# Substitutions in an antibody Fv against an ABM domain protein

The target, an ABM domain-containing protein from Gelatoporiaceae: MSLIIEVARIPSSEAYRKDPSIINPALEILAKAKGVQGVFTGIQVEDKTTLYLVVVWESLDAHKAAIENADASSKFREIITQAGSGAPLIYRIPFKPNPIPQLHAPITEFAFFTLLEGKQPEDIRAILAPMVVGQVTIPDGTHGASFGQTVEREDVFCFLIGWDTVEIHEKGKAENEKLKEFISRLADVVHREPRHVPLTEFKL

The starting Fv: VH: EVKLLESGPGLVAPSESLSITCTISGFSLTDNDVSWIRQPPGKGLEWLGVIYGNGNTAFNSLFKSRLSITRDNSKSQVFLEMDSLQTDDTAMYYCAKVGFFIGLKYWGQGTSVTVSS VL: EIVMTQSPKFMSTSIGDRVNITCKATQNVGNVVTWYQQKPGQSPQALIFLTTLRLTGVPARFTGSGSGTDFTLTINNVKSEDLADYFCLQHSFRSLTFGSGTKLEIK

The site spans a helical surface of the target, from His63 to Ile80, and a neighbouring loop and strand, from Gly86 to Arg92. The heavy chain meets the helices, while the light chain reaches both regions. Numbering is sequential along each chain. However plausible they look, all structures and binding effects here are computed, not measured.

Each candidate is compared with the parent, the best design so far.

## Light-chain p.Asn28Phe + p.Asn31Met

Replacing both CDR-L1 asparagines puts the candidate far behind in the prediction. In the parent, Asn28 only grazes target Ala87, while Asn31 rests on target Ile90 and hydrogen-bonds to its backbone. Methionine is poorly suited to such bonding, a possible cause, but the candidate has no reliable pose and neither substitution is isolated.

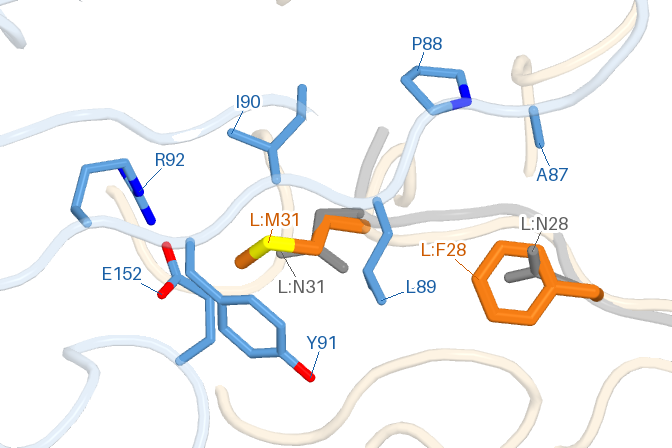
Light-chain p.Asn28Phe + p.Asn31Met laid on the parent's pose near target Ala87 and Ile90, with old side chains gray, new ones orange and target residues blue. Here and below, any dashes link polar atoms that lie close in one sampled model; the text follows the consensus of the predictions, so the two can differ.

## Heavy-chain p.Phe101Gln + light-chain p.Phe49Trp + p.Leu53Tyr

With these three substitutions, predicted binding is much weaker. Heavy-chain Phe101 and light-chain Phe49 originally cover target Ile67, and light-chain Leu53 lies against target Leu60, Lys64 and Arg92. A polar glutamine and two larger rings may disrupt this hydrophobic packing, though the new placement is too uncertain to tell.

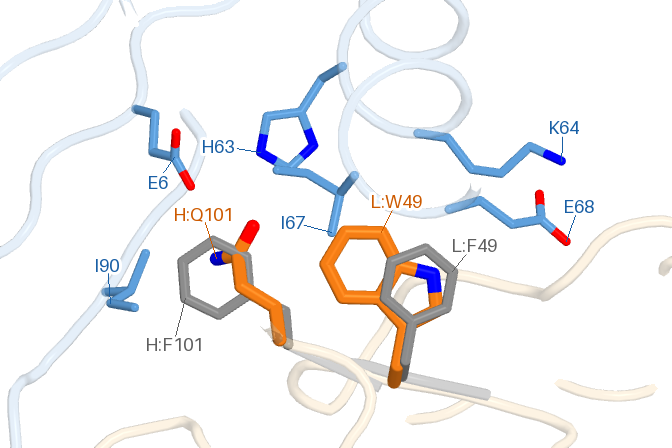
Heavy-chain p.Phe101Gln and light-chain p.Phe49Trp laid on the parent's pose near target Lys64 and Ile67.

## Heavy-chain p.Asp31Pro

Proline at this CDR-H1 position ranks far lower, with no dependable pose. Asp31 touches target Ala72 and makes backbone-to-backbone hydrogen bonds with target Ser73 and Ser74. Proline lacks an amide hydrogen and restricts the loop's shape, so it probably upsets that pairing.

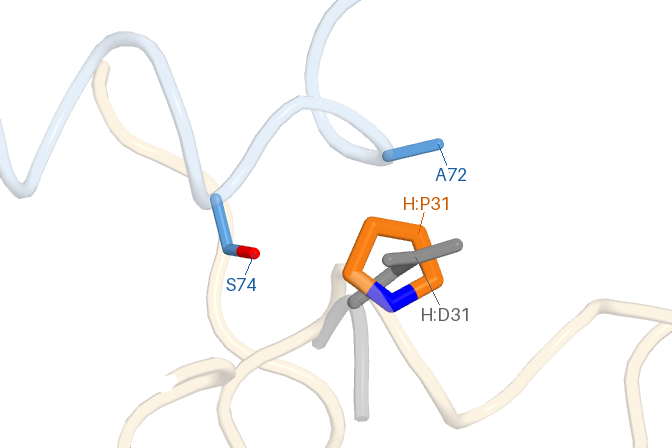
Heavy-chain p.Asp31Pro beside target Ala72 and Ser74.

## Heavy-chain p.Lys105Trp + light-chain p.Asn31Trp + p.Thr52Gln

The candidate with two new tryptophans and a glutamine is expected to be a much weaker binder. All three original residues form hydrogen bonds: heavy-chain Lys105 to the target's Glu68 backbone, light-chain Asn31 to its Ile90 backbone, and light-chain Thr52 to its Arg92. Lost bonds or added bulk could be responsible, but no convincing complex emerges to distinguish them.

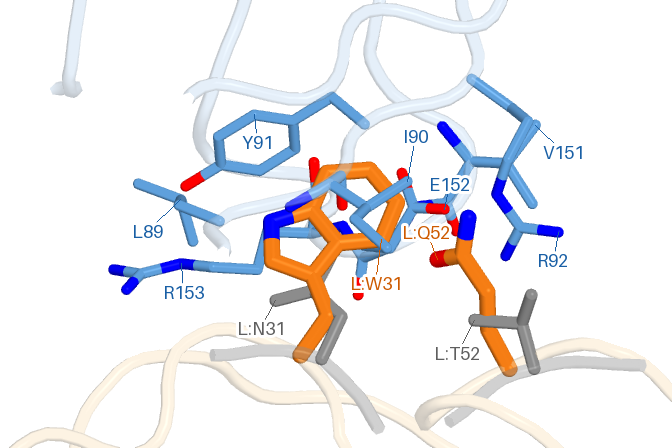
Light-chain p.Asn31Trp + p.Thr52Gln laid on the parent's pose near target Ile90, Arg92 and Glu152.

## Heavy-chain p.Val98Leu

Leucine at this CDR-H3 position comes out ahead in the prediction and becomes the parent. Val98 bonds through its backbone to target Ser73, whereas Leu98 bonds to target Arg77 and also packs against it.

Nearby, heavy-chain Gly99 gains a backbone bond to target Arg77, Phe100 reaches target Ile80, and Ile102 reaches target Ile67. The longer side chain seems to reseat the loop, outweighing the lost contacts of heavy-chain Asp31 with target Ala72 and light-chain Leu50 with target Arg92.

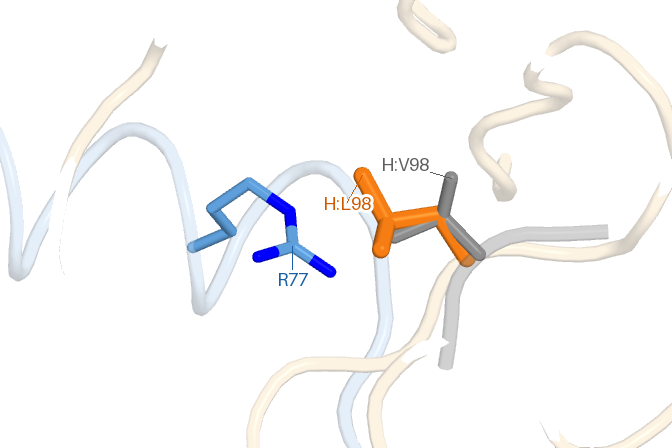
Heavy-chain p.Val98Leu beside target Arg77.

## Heavy-chain p.Tyr52Trp + p.Gly99Ile + light-chain p.Leu53Ile

Predicted binding is stronger with this trio, which is carried forward. Heavy-chain Trp52 lies against target Arg77 as tyrosine did, offering a broader ring. Light-chain Ile53 keeps the contact with target Arg92 and adds Lys64. Heavy-chain Ile99 only brushes the target, while Phe101 picks up target Ile90.

The backbone bonds from heavy-chain positions 98 and 99 to target Arg77 disappear. Better packing may compensate, but no single substitution can be credited.

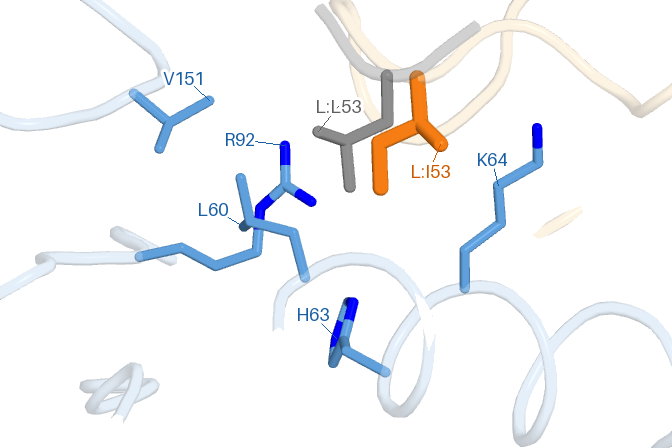
Light-chain p.Leu53Ile near target Lys64 and Arg92.

## Light-chain p.Leu55Tyr

Tyrosine here in CDR-L2 leaves predicted binding about level, and the parent stays. Leu55 skims target Lys64 and Glu68, while Tyr55 rests against Glu68. Covering a charged side chain with a ring apparently adds little.

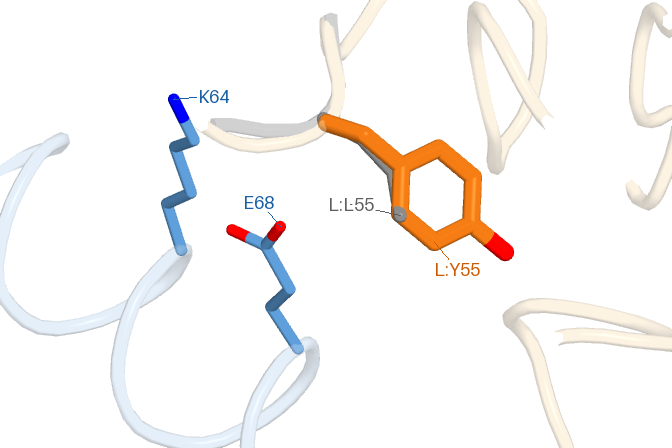
Light-chain p.Leu55Tyr beside target Lys64 and Glu68.

## Heavy-chain p.Asp31Met

The methionine candidate roughly ties with the parent in the prediction and is not kept. Both residues touch target Ala72 and pair with the backbone of target Ser74. Together with the proline result, this suggests that the backbone matters more here than the charge.

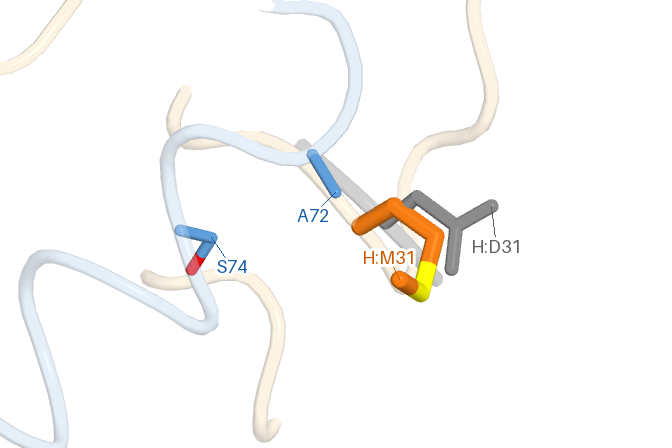
Heavy-chain p.Asp31Met beside target Ala72 and Ser74.

## Heavy-chain p.Phe100Arg + light-chain p.Arg94Leu

This pair ranks far lower and cannot be placed reliably. Heavy-chain Phe100 sits against target Phe76, Arg77 and Ile80, where arginine would bring positive charge to a largely hydrophobic patch beside another arginine. Light-chain Arg94 hydrogen-bonds to the backbone of target Thr81, which a leucine side chain cannot do. Either substitution could explain the drop.

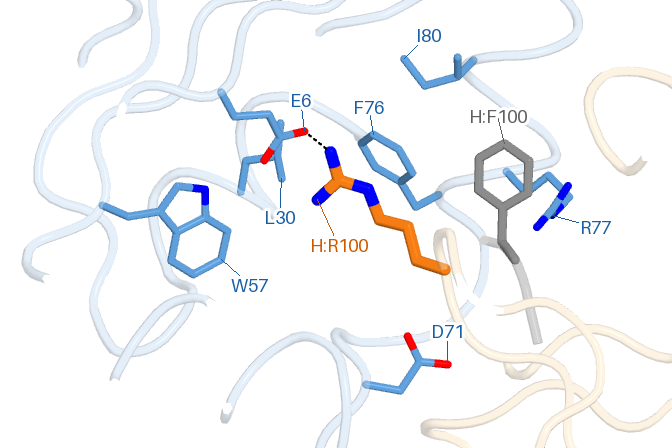
Heavy-chain p.Phe100Arg near target Phe76, Arg77 and Ile80.

## Light-chain p.Val29Thr + p.Thr56Tyr + p.Arg94Glu

Substituting all three light-chain loops gives much weaker predicted binding and an uncertain pose. Val29 has little contact, but Thr56 bonds to target Glu68 through both backbone and side chain, an arrangement that bulky tyrosine may not reproduce. Glutamate at 94 also reverses the charge next to target Thr81. Their separate effects are unknown.

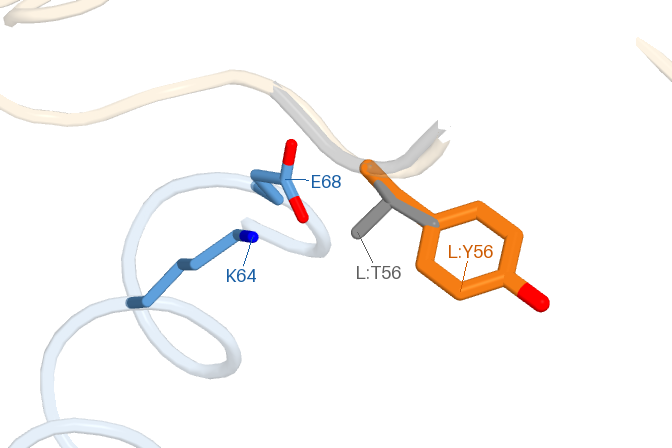
Light-chain p.Thr56Tyr laid on the parent's pose near target Lys64 and Glu68.

## Light-chain p.Leu55His

Histidine ranks about the same as the parent's leucine, which is retained. His55 turns a glancing contact into a hydrogen bond with target Glu68. That bond may merely replace one with water, and, like tyrosine, histidine suggests a tolerant position.

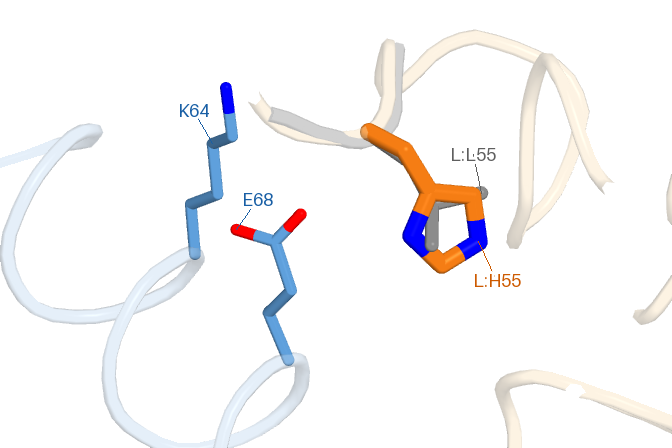
Light-chain p.Leu55His beside target Lys64 and Glu68.

## Heavy-chain p.Phe101Leu + p.Lys105Arg

With these two CDR-H3 substitutions, the candidate is expected to be a stronger binder and takes over as parent. Leu101 packs against target Ile67, whereas Phe101 lay on target Ile90. Arg105 gives up the lysine's bond to the target's Glu68 backbone and finds no stable partner, and light-chain Arg94 stops packing against target Thr81. Leucine may fit the hydrophobic surface better, but it is not tested alone.

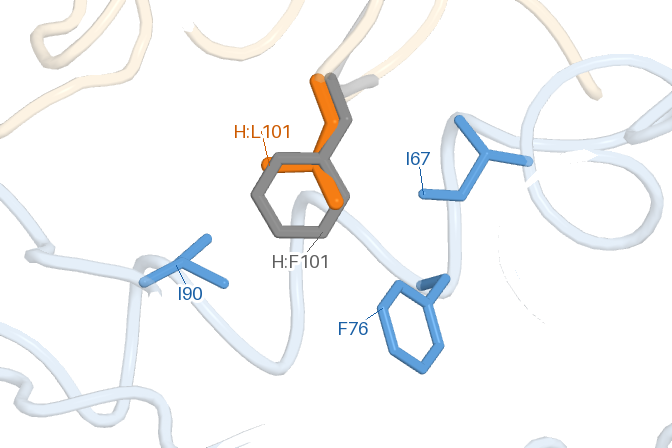
Heavy-chain p.Phe101Leu near target Ile67, Phe76 and Ile90.

## Heavy-chain p.Leu98Thr + p.Arg105Tyr

Threonine and tyrosine together come out far behind in the prediction. Position 98 trades a faint contact with target Ser73 for one with Arg77, and neither residue at 105 engages the target steadily. Light-chain Phe49 loses its contact with target Glu68. These small shifts hardly explain the drop, so the two positions may act by supporting the shape of CDR-H3.

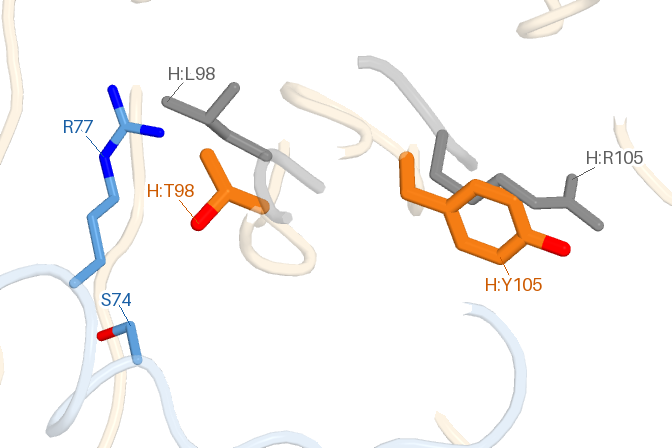
Heavy-chain p.Leu98Thr + p.Arg105Tyr with target Ser74 and Arg77.

## Heavy-chain p.Lys97Pro + light-chain p.Val29Lys + p.Phe93Tyr

Predicted binding is far weaker for this combination, which yields no trustworthy pose. Heavy-chain Lys97 has no lasting target contact, light-chain Val29 grazes target Ala87 and Pro88, and light-chain Phe93 covers target Gly86 and Ala87. Proline or lysine might distort the antibody's own loops, but the cause is unresolved.

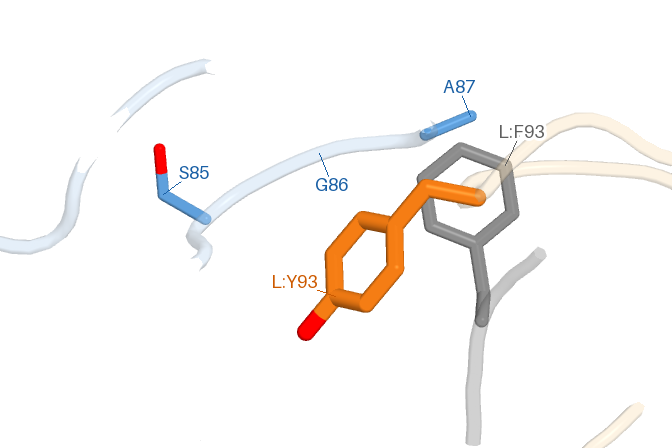
Light-chain p.Phe93Tyr beside target Ser85, Gly86 and Ala87.

## Light-chain p.Ser92Arg

Arginine at this CDR-L3 position ranks far lower. It keeps the serine's contact with target Ala87, reaches Pro88 and bonds to the Gly86 backbone. However, light-chain Asn31 loses its backbone pairing with target Pro88 and its contact with Leu89, and heavy-chain Leu101 leaves target Ile67. The long side chain appears to gain contacts by displacing more valuable ones.

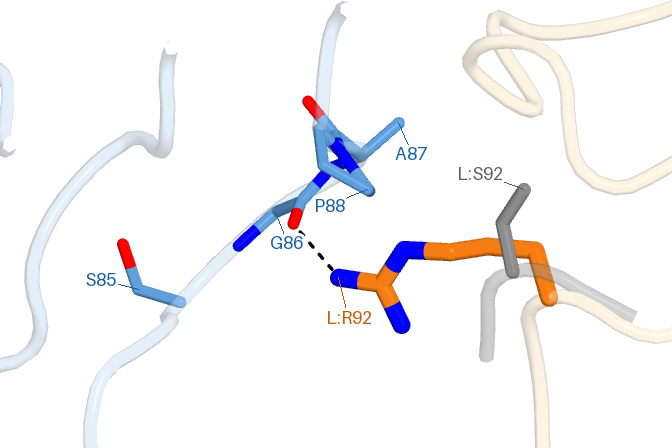
Light-chain p.Ser92Arg beside target Gly86, Ala87 and Pro88.

## Light-chain p.Phe93Trp

Tryptophan makes little difference to predicted binding and is not adopted. Phe93 covers target Gly86 and Ala87, while Trp93 shifts to Thr81, Gly84, Ser85 and Gly86. Heavy-chain Leu101 and light-chain Leu50 both gain contact with target Ile90. The contacts do not show why this broader coverage brings no advantage.

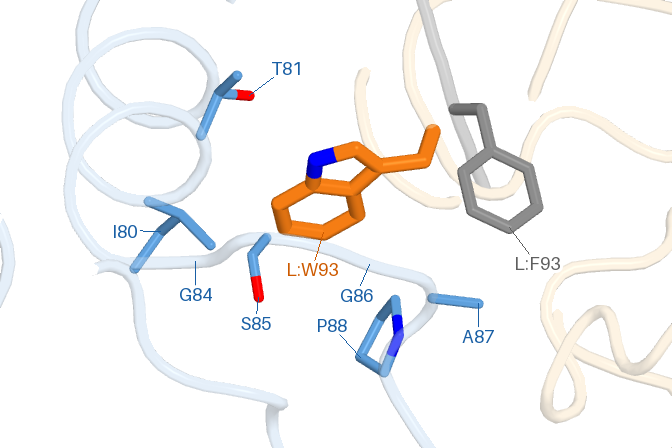
Light-chain p.Phe93Trp near target Thr81 and Gly84 to Ala87.

## The resulting design

The best design carries heavy-chain p.Tyr52Trp + p.Val98Leu + p.Gly99Ile + p.Phe101Leu + p.Lys105Arg and light-chain p.Leu53Ile. It comes out far ahead of the start in the prediction, with a confidently modelled interface.

Its sequence: VH: EVKLLESGPGLVAPSESLSITCTISGFSLTDNDVSWIRQPPGKGLEWLGVIWGNGNTAFNSLFKSRLSITRDNSKSQVFLEMDSLQTDDTAMYYCAKLIFLIGLRYWGQGTSVTVSS VL: EIVMTQSPKFMSTSIGDRVNITCKATQNVGNVVTWYQQKPGQSPQALIFLTTIRLTGVPARFTGSGSGTDFTLTINNVKSEDLADYFCLQHSFRSLTFGSGTKLEIK

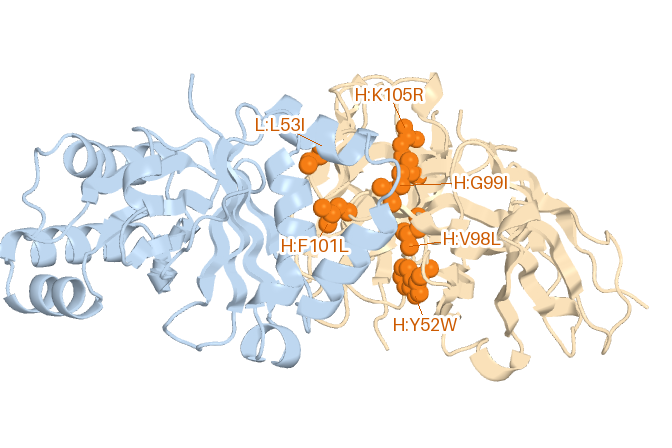
The final complex, with the target pale blue, the binder pale orange and side chains that differ from the start as orange spheres.

## What the target wants from a binder

The predictions favor hydrophobic side chains over the helices: heavy-chain Phe100 on target Phe76 and Ile80, and heavy-chain Leu101 and Ile102 with light-chain Phe49 on target Ile67. Heavy-chain Trp52 and light-chain Ile53 suit the long side chains of target Arg77, Lys64 and Arg92. Leucine is preferred to valine at heavy-chain 98, the only gain traced to one substitution.

The favored designs also keep short polar residues: heavy-chain Asp33 at target Ser74 and Arg77, light-chain Asn31 along target Pro88 to Ile90, and light-chain Thr56 at target Glu68. None is tested alone. Heavy-chain 31 accepts methionine, light-chain 55 tyrosine or histidine, and light-chain 93 tryptophan, all without predicted gain.

The predictions argue most directly against proline at heavy-chain 31 and arginine in place of the small serine at light-chain 92. More tentatively, they discourage polar or charged residues at heavy-chain 100 and 101, and hydrophobic replacements for light-chain Asn31.